# Nanobody mutations at the surface of a Halobacillus phosphoesterase

The target is an MJ0936 family phosphoesterase from Halobacillus.

Target sequence: MKRMAVMTDVHGNIYALQAVLRDIRKQHVDRLYCMGDIIGIGPFSNQVCEWFYSLKDTEIVRGNHDEAVLALINGEPYPESRINVQEHHQWVADRLYKRYAKWMERLPRQIVTKIEARTFQFTHYPMDTKSSLLPISEDPFDQLVPPNGENFSQLDGLEAETVLCFGHDHDVHHFSMNERVFFNPGSLGCYDEPYARYGIIEIDGRKVRFMKRRVPYPMDTYVEHLNRIDFPRKEVILKLFQKNRRTHHDTTEAHRISSNHYNE

Starting nanobody, numbered sequentially rather than by an antibody scheme: QLQLVESGGGLVQAGGSLRLSCTASGRTYLMGWFRQGPGKEREFVARMSRNGIKKYYADSVKGRFTISRDNAKNTLYLQMNSLKSEDTAVYYCAAVRAGGFGGSFEYESWGKGTRVTVSS

Folding the sequences together gives this model.
């Protein structure tokens, strides 16, 4: 039997990450997997990178925010799809220590490995073979299709009985189709309740069990710290931690449609 | 301000085909087709991003409609085959120029629509 911790979309939230790492120590895991976006959004990129840079038995893939920041550092084309947040990514790029940038350049976009009797794939978002060859400026992590069994079963190159762990979409996803399992534990660093989310996966032969963990962390302290720092797009970022952004006015007279219903 | 112009609508017999076009005034990340039939709410038809690799279709049109785009011309297409009377609608083009921080997006610009009528 193997136990693994899986996490994604840390997004510079050092407060949430520290709480999760303390919780992981109690879980007796054999390995940690991070599905990327360790930087961007939250302002503590160097502190988050320091943890991952020094952690043992840890595998990390790059996410779209990680690669977008690296493109700016390296003078490479930036994704036009993210032009509205380029100023924020430039602010992160200007402050990221060179040793972490070089380390992140060596991280893969996906990990495919056999754990006991099953193939596991860790990626920031599932990519067709053609997408996996694209530079970040061409949106290789495109989440055009909603994460569900029908849409993900159409990916090329996916082995039978694969467990695919992913991120990018900040919500929790857990579904199966055609003997494949797809799991996203939800964003560790971007959640509107005072909990950091991650997952535990147990595998024994071919039998896989998933545990979704919610770890208390000092979100009010994190938000207060954000308010004291000047960085681009801060007001948009602070809204991610407001409890009522979806159903805030859920009295009997109000319901608002969000862009999420277009993902079905 | 991004502007979208649809064309290619018309009258067609059931079982027939039409190709719709939508030209954008500038570069877009995401483009899509929506439609509104008589007495119905506007509904999603298909969308694709600029890289052209992933395409997403409503269940009602899968296998009959094909979305494509020509990025050099900033133009989105919808090839509609095996048309049915229930495909009768005004077809709208919509676009997202750029996304925000997360994976979510909102369509920022809408065309005025092109009418498709499928006769029995």
């Amino acid at each position: 039997m193997k136990r693994m911790a899986v996490m994604t979309d840390v997004h510079g939230n050092i407060y949430a990450l520290q709480a999760v790492l303390r919780d992981i120590r109690k879980q007796h895991v054999d390995r940690l997997y991070c599905m990327g976006d360790i930087i961007g959004i939250g302002p503590f990129s160097n502190q988050v990178c320091e943890w991952f840079y020094s952690l043992k038995d840890t595998e990390i893939v790059r996410g779209n925010h990680d690669e977008a920041v690296l493109a700016l550092i390296n003078g490479e084309p930036y994704p036009e799809s993210r032009i509205n947040v380029q100023e924020h990514h430039q602010w992160v790029a200007d402050r990221l220590y060179k040793r972490y940038a070089k380390w992140m350049e060596r991280l893969p976009r996906q990990i495919v490995t056999k754990i006991e009797a099953r193939t596991f794939q860790f990626t920031h978002y599932p990519m067709d073979t053609k997408s996996s060859l694209l530079p970040i400026s061409e949106d290789p992590f495109d989440q055009l299709v909603p994460p569900n069994g029908e849409n993900f079963s159409q990916l090329d190159g996916l082995e039978a009985e694969t467990v695919l762990c992913f991120g990018h979409d900040h919500d929790v996803h857990h579904f199966s189709m055609n003997e494949r399992v797809f799991f996203n534990p939800g964003s560790l660093g971007c959640y509107d309740e005072p909990y950091a989310r991650y997952g535990i996966i147990e595998i024994d032969g071919r039998k896989v069990r998933f545990m979704k963990r919610r770890v208390p962390y000092p979100m009010d302290t994190y938000v207060e710290h954000l308010n004291r720092i000047d960085f681009p797009r801060k007001e948009v970022i602070l809204k991610l931690f407001q409890k009522n952004r979806r159903t805030h006015h859920d009295t009997t007279e109000a319901h608002r449609i969000s862009s999420n219903h277009y993902n079905e | 301000q991004l502007q979208l112009v649809e064309s290619g609508g018309g009258l067609v017999q059931a079982g027939g085909s039409l190709r719709l076009s939508c030209t954008a005034s500038g570069r877009t990340y995401l483009m899509g087709w929506f439609r509104q039939g008589p007495g119905k709410e506007r509904e999603f038809v298909a969308r694709m991003s600029r890289n052209g690799i992933k395409k997403y279709y409503a269940d009602s049109v899968k296998g009959r409609f094909t979305i494509s785009r020509d990025n050099a011309k900033n133009t989105l297409y919808l090839q509609m085959n095996s048309l049915k009377s229930e495909d009768t609608a005004v077809y709208y083009c919509a676009a997202v120029r750029a996304g925000g921080f997360g994976g979510s997006f909102e369509y920022e610009s809408w065309g005025k629509g092109t009418r498709v009528t499928v006769s029995s």

All structures and binding effects here come from computed predictions, not from measurements.

## Binder residues facing target Ser81 and its surroundings

Could you kindly advise me whether Tyr29→Glu/Arg47→Pro weakens or strengthens the binder's grip?

It greatly weakens the predicted grip. In the starting design, binder Tyr29 rests against target Ser81 and Asp139 and hydrogen-bonds to Asp142, while binder Arg47 bonds to the backbone of target Leu144. The variant has no reliable placement. Glutamate may be repelled by the aspartates, and proline may distort the nanobody's framework. The starting design remains the template, the best design so far, on which the next round builds.

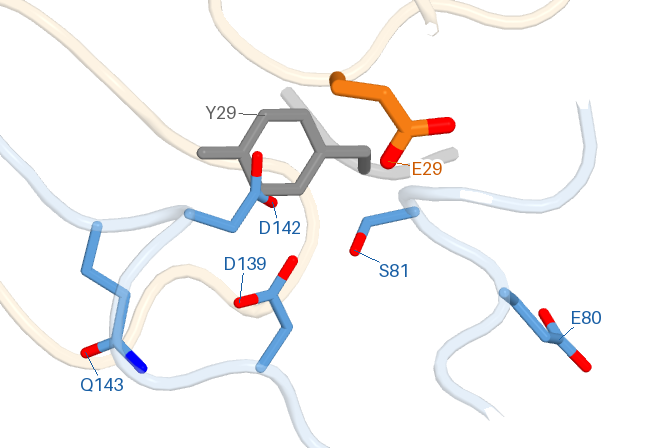
Tyr29→Glu near target Ser81, Asp139 and Asp142, with the old side chain gray, the new one orange and target residues blue. In every panel, a dashed line is a polar contact in that particular model; the text counts only contacts that most of the models share.

I hope you don't mind my asking, but does Gly99→Val/Ser104→Arg reduce the binder's hold?

No, the modelled hold becomes much firmer. Binder Val99 keeps glycine's backbone hydrogen bond with target Ser81 and adds packing against Arg82. Binder Ser104 only grazes target Gln143, whereas Arg104, in a shifted pose, forms salt bridges with Asp169 and Asp171 and lies against Asn260. Added packing and complementary charge could both contribute. Both mutations enter the template.

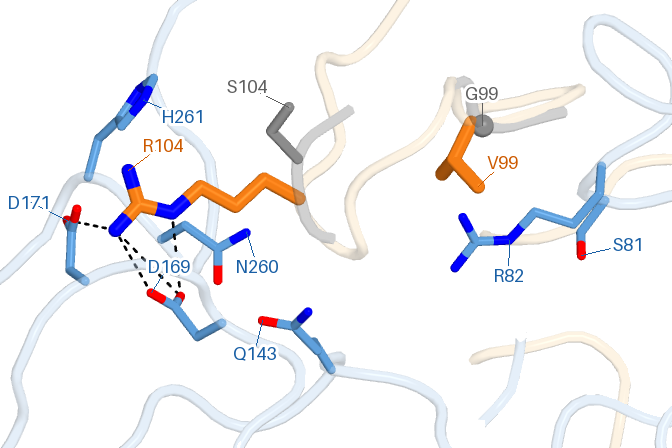
Gly99→Val/Ser104→Arg with target Ser81, Arg82, Asp169 and Asp171.

## The long binder loop and the target's hydrophobic pocket

Could you say whether the binder attaches better after Phe101→Val/Phe105→Ser?

No, it is predicted to attach far less well. Binder Phe101 sits in a largely hydrophobic pocket formed by target Ile41, His65, Val85, His88, Arg233, Val236 and Ile237. The smaller valine reaches only Val85, Val236 and Leu240. Binder Ser105 also gives up phenylalanine's contact with target Ser259, and the pose moves. An underfilled pocket is a likely cause, though the mutations are not tested separately.

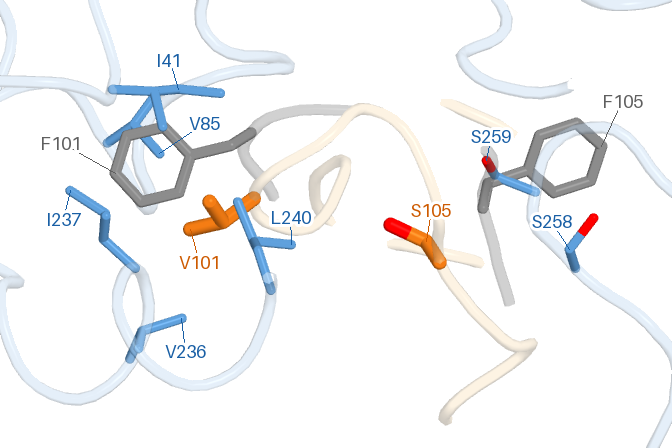
Phe101→Val/Phe105→Ser with target Ile41, Val85, Val236 and Ser259.

Does Gly103→Ser/Arg104→Ser weaken or strengthen the grip?

It strengthens the computed grip. Binder Gly103 hardly meets the target, but Ser103 hydrogen-bonds to target Gln143 and nestles against it and His168. As the pose adjusts, binder Tyr29 gains a hydrogen bond to target Asp142. These and other gains apparently outweigh losing the salt bridges of binder Arg104, so the result need not mean that serine suits position 104 better. Both serines are carried forward.

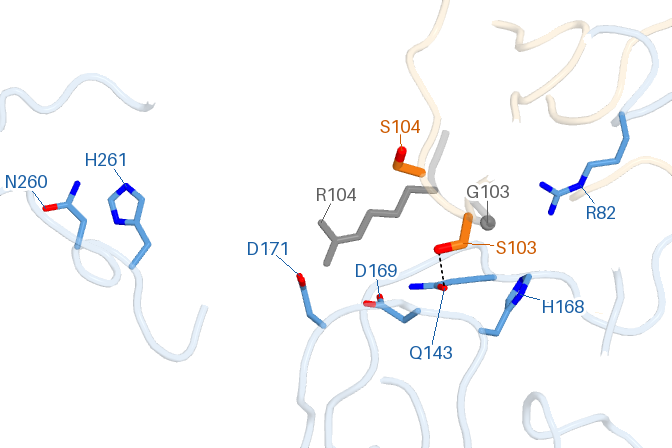
Gly103→Ser/Arg104→Ser with target Gln143, His168, Asp169 and Asp171.

May I ask whether Met48→Val/Phe101→Tyr reduces the hold?

Yes, the predicted hold falls sharply. In the template, binder Met48 merely brushes target Leu144, while binder Phe101 fills the pocket. Tyrosine keeps the ring but adds a hydroxyl, which may be too bulky or polar there, and Val48 could disturb the fold. With no dependable pose for the variant, both ideas remain conjecture.

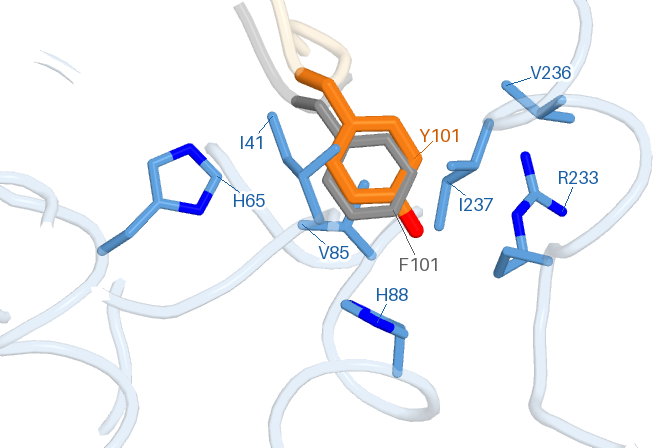
Phe101→Tyr among target Ile41, His65, Val85, His88 and Ile237.

After Gly100→Ala/Phe101→Ile, does the binder attach better than before?

No, its modelled attachment is much poorer. Binder Ala100 loses glycine's backbone hydrogen bond to target Arg82. Binder Ile101 still meets target Val85, His88, Val236 and Ile237, but loses Ile41, Arg233 and the backbone bonds to His65 and Arg82. Hydrophobic character alone may be insufficient in this pocket, and alanine may also restrict the loop's shape.

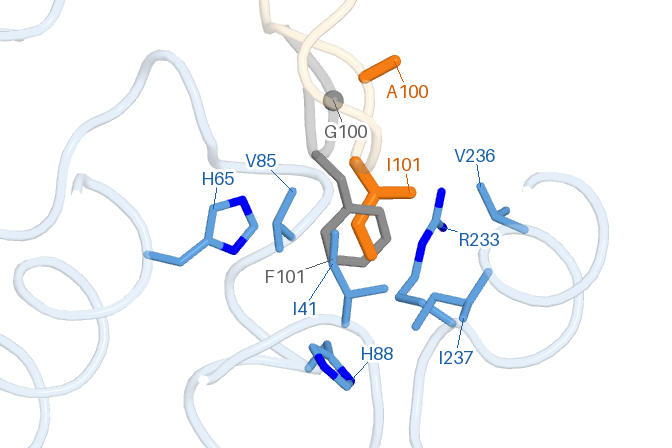
Gly100→Ala/Phe101→Ile with target Ile41, His65, Val85 and Val236.

Could you advise me whether Ile53→Glu/Phe101→Asn loosens or tightens the grip?

It loosens the expected grip severely, leaving no convincing pose. Binder Ile53 ordinarily lies against target Asp128, Lys130, Ser131 and Leu134, so glutamate would bring a negative charge beside an aspartate, albeit also near a lysine. Asparagine would put a small polar amide in the pocket. Either loss of nonpolar surface could be costly.

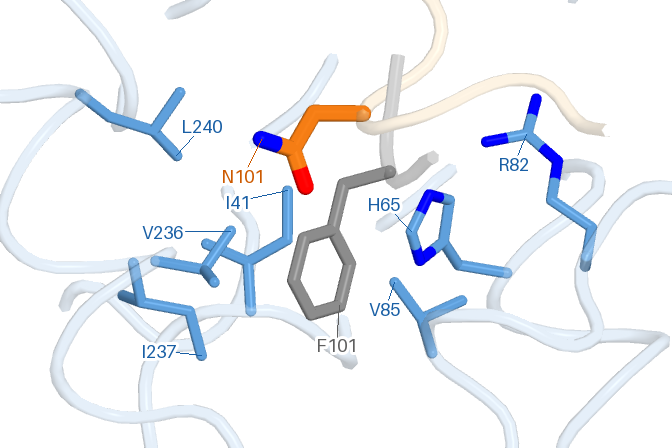
Phe101→Asn with target Ile41, His65, Val85 and Ile237.

## The target's acidic patch and the stretch around Leu144

Would you mind telling me whether Ser104→Arg/Glu106→Gln reduces the hold?

No, the predicted hold becomes firmer. Binder Ser104 has no lasting partner, while Arg104 forms salt bridges with target Asp169, Asp171 and Asp250, now with binder Ser103 beside it. Neither residue at binder position 106 makes a persistent contact, although removing a negative charge might help near this acidic patch. Binder Tyr29 loses its hydrogen bond to target Asp142. Both mutations join the template.

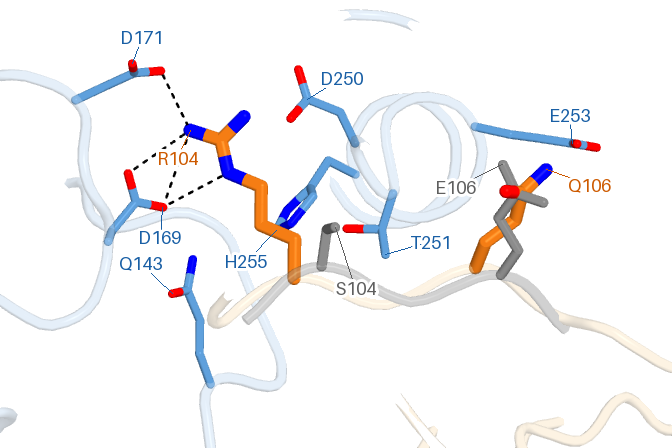
Ser104→Arg/Glu106→Gln with target Asp169, Asp171 and Asp250.

Could you be kind and say whether Lys54→Arg/Val99→Gly makes the binder attach better?

No, it attaches far less well in the prediction. Binder Lys54 hydrogen-bonds to the backbone of target Pro126 and Asp142, and arginine trades those bonds for a salt bridge with Asp128. Binder Gly99 keeps the bond to target Ser81 and adds one to Asn84, but gives up packing against Arg82. The new polar contacts seem a poor exchange for the old fit.

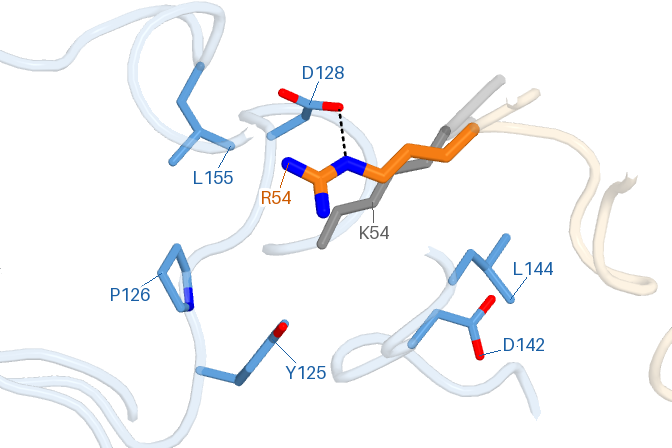
Lys54→Arg with target Pro126, Asp128 and Asp142.

Is the grip weaker or stronger with Arg104→Ser/Phe105→Ile?

The computed grip is weaker. Binder Ser104 abandons the acidic patch and only skims target Asn263. Binder Phe105 leans on target Leu144 in this template, whereas isoleucine just brushes Gln143. The earlier removal of Arg104 comes with new contacts from Ser103, but here the gains elsewhere, including a salt bridge from binder Lys62 to target Glu150, appear not to compensate.

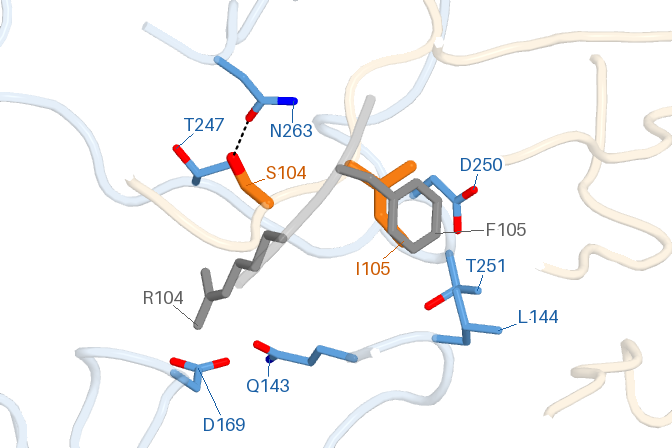
Arg104→Ser/Phe105→Ile with target Gln143, Leu144, Asp169 and Asp250.

## Contacts around target Ser81, Leu134 and Asp142

Might I ask whether Tyr29→Phe/Lys55→Ser reduces the hold?

Yes, the modelled hold is reduced. Binder Phe29 preserves tyrosine's packing with target Ser81, Asp139 and Asp142, and binder position 55 makes only glancing contact either way, so the local contacts explain little. The cost may lie in the altered pose, where binder Ser49 loses target Asp142 and Leu144, and binder Asn51 parts from target Leu134.

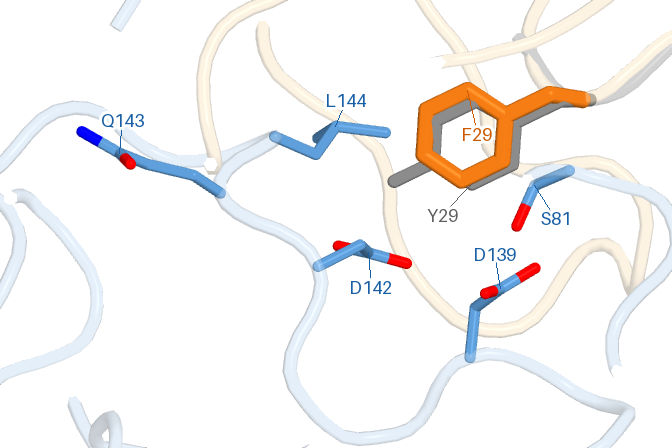
Tyr29→Phe beside target Ser81, Asp139 and Asp142.

Does the binder attach better with Tyr29→Gly/Phe101→Ile?

No, predicted attachment is far worse, and the binder cannot be placed with confidence. Glycine removes the ring that covers target Ser81, Asp139 and Asp142, while isoleucine again replaces the ring in the pocket. Losing both aromatic side chains probably removes too much fitted surface, though their shares cannot be separated.

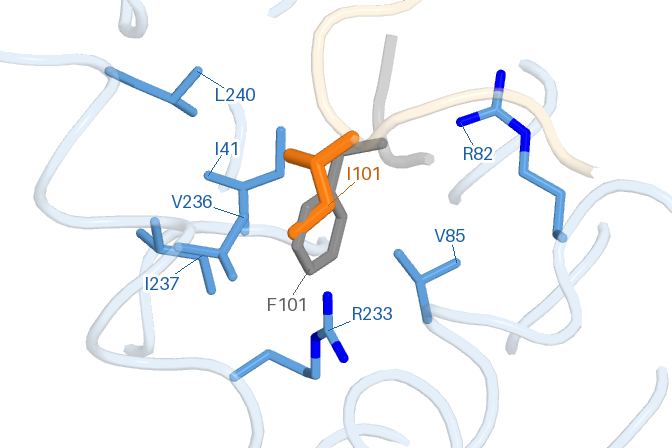
Phe101→Ile with target Ile41, Val85, Val236 and Ile237.

Could you kindly tell me whether Tyr29→Phe/Val99→Asp weakens or strengthens the grip?

It greatly weakens the expected grip, and no trustworthy pose emerges. Binder Val99 lies against target Arg82, so aspartate might look like a natural charge partner, but it sacrifices nonpolar packing and is costly to bury. Since Phe29 keeps its packing in an earlier round, suspicion leans toward Asp99, without proof.

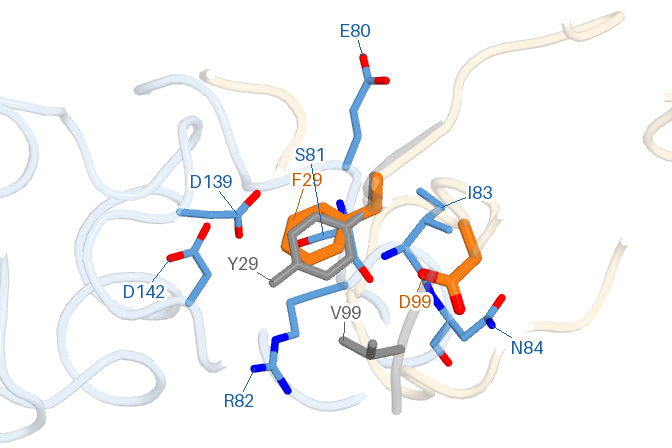
Tyr29→Phe/Val99→Asp laid onto the template's pose, with target Ser81, Arg82, Asp139 and Asp142.

If you don't mind my asking, does Ile53→Arg/Arg97→Gln reduce the hold?

Yes, the computed hold drops steeply. Binder Ile53 touches target Lys130, Ser131 and Leu134, but arginine retains only Leu134, perhaps because Lys130 repels it. Binder Gln97 does not keep arginine's hydrogen bond to target Asn84. The pose also changes, separating binder Ser49 from target Asp142 and Leu144.

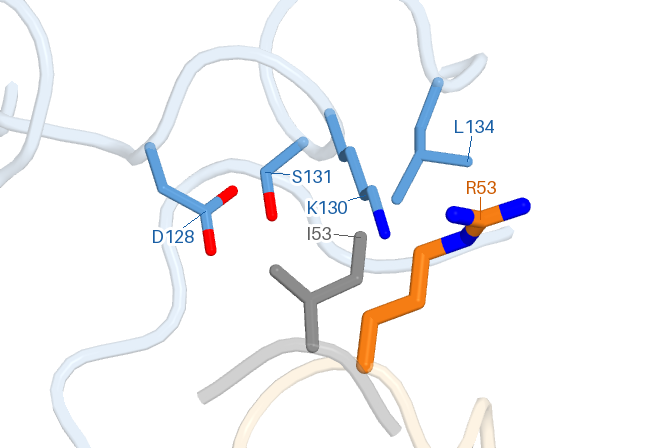
Ile53→Arg with target Asp128, Lys130, Ser131 and Leu134.

Could you say whether Val99→Asn/Arg104→Asp leaves the binder better attached?

No, it is modelled as far less well attached. Binder Asn99 maintains valine's contacts with target Ser81 and Arg82. Binder Asp104, however, finds no stable partner as the pose shifts, and the salt bridges to target Asp169, Asp171 and Asp250 disappear. Reversing the charge that faces this acidic patch is the likelier explanation.

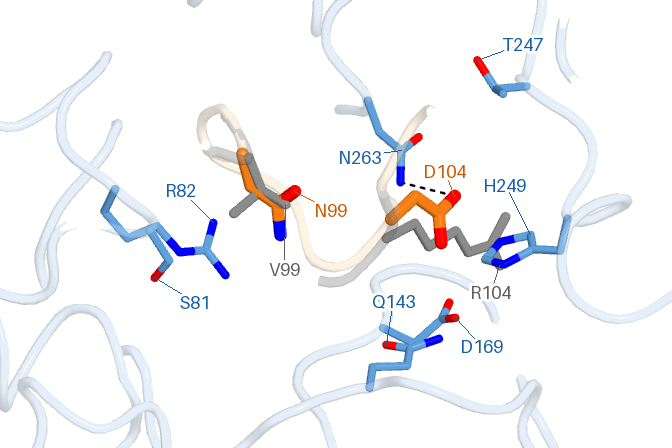
Val99→Asn/Arg104→Asp with target Ser81, Arg82 and Asp169.

Would you advise me whether Tyr29→Trp/Phe105→Met weakens or strengthens the grip?

It weakens the predicted grip by a wide margin. Binder Trp29 keeps tyrosine's packing partners and hydrogen-bonds to target Asp142, while binder Met105 retains target Leu144 and adds Tyr262. Binder Asn51 loses its own bond to Asp142, but the contacts do not account for so large a decline. The template is unchanged.

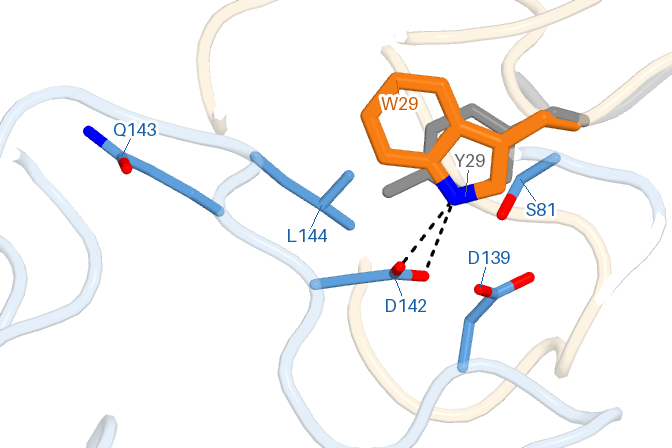
Tyr29→Trp beside target Ser81, Asp139 and Asp142.

## The interface as a whole

The best design comes from the eighth round and carries Gly99→Val/Gly103→Ser/Ser104→Arg/Glu106→Gln. It is predicted to bind far better than the start, with a confidently modelled interface.

Its sequence: QLQLVESGGGLVQAGGSLRLSCTASGRTYLMGWFRQGPGKEREFVARMSRNGIKKYYADSVKGRFTISRDNAKNTLYLQMNSLKSEDTAVYYCAAVRAVGFGSRFQYESWGKGTRVTVSS

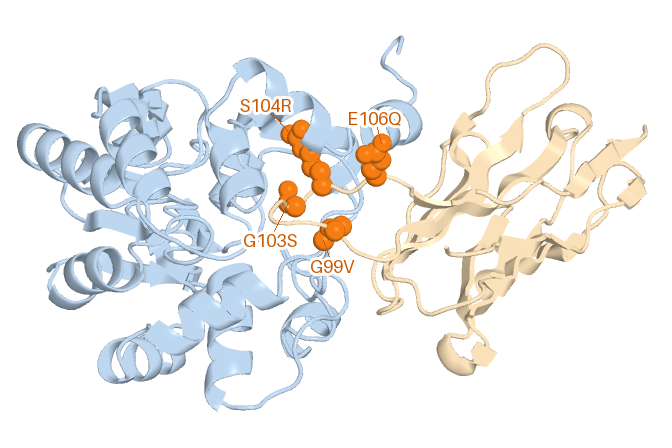
The final complex, with the target pale blue, the binder pale orange and side chains that differ from the start as orange spheres.

The predictions favor a binder whose long loop places phenylalanine at 101 in the target's hydrophobic pocket and arginine at 104 against target Asp169, Asp171 and Asp250. They also favor nonpolar Val99 beside target Arg82, small polar Ser103 at target Gln143 and His168, flexible Gly100, and Phe105 on target Leu144. Binder Gln106 has no demonstrated role of its own.

Elsewhere, the favored binder keeps Tyr29 against target Ser81, Asp139 and Asp142, and Ile53 against target Leu134. Binder Arg47 and Lys54 donate hydrogen bonds to the target's backbone, and Arg97 to target Asn84.

The predictions disfavor smaller or more polar residues at binder position 101, acidic residues at 29, 53, 99 or 104, and even aromatic swaps at 29. Because every round pairs its mutations, these preferences are inferences, best supported at Phe101, where every replacement tried accompanies a large predicted loss.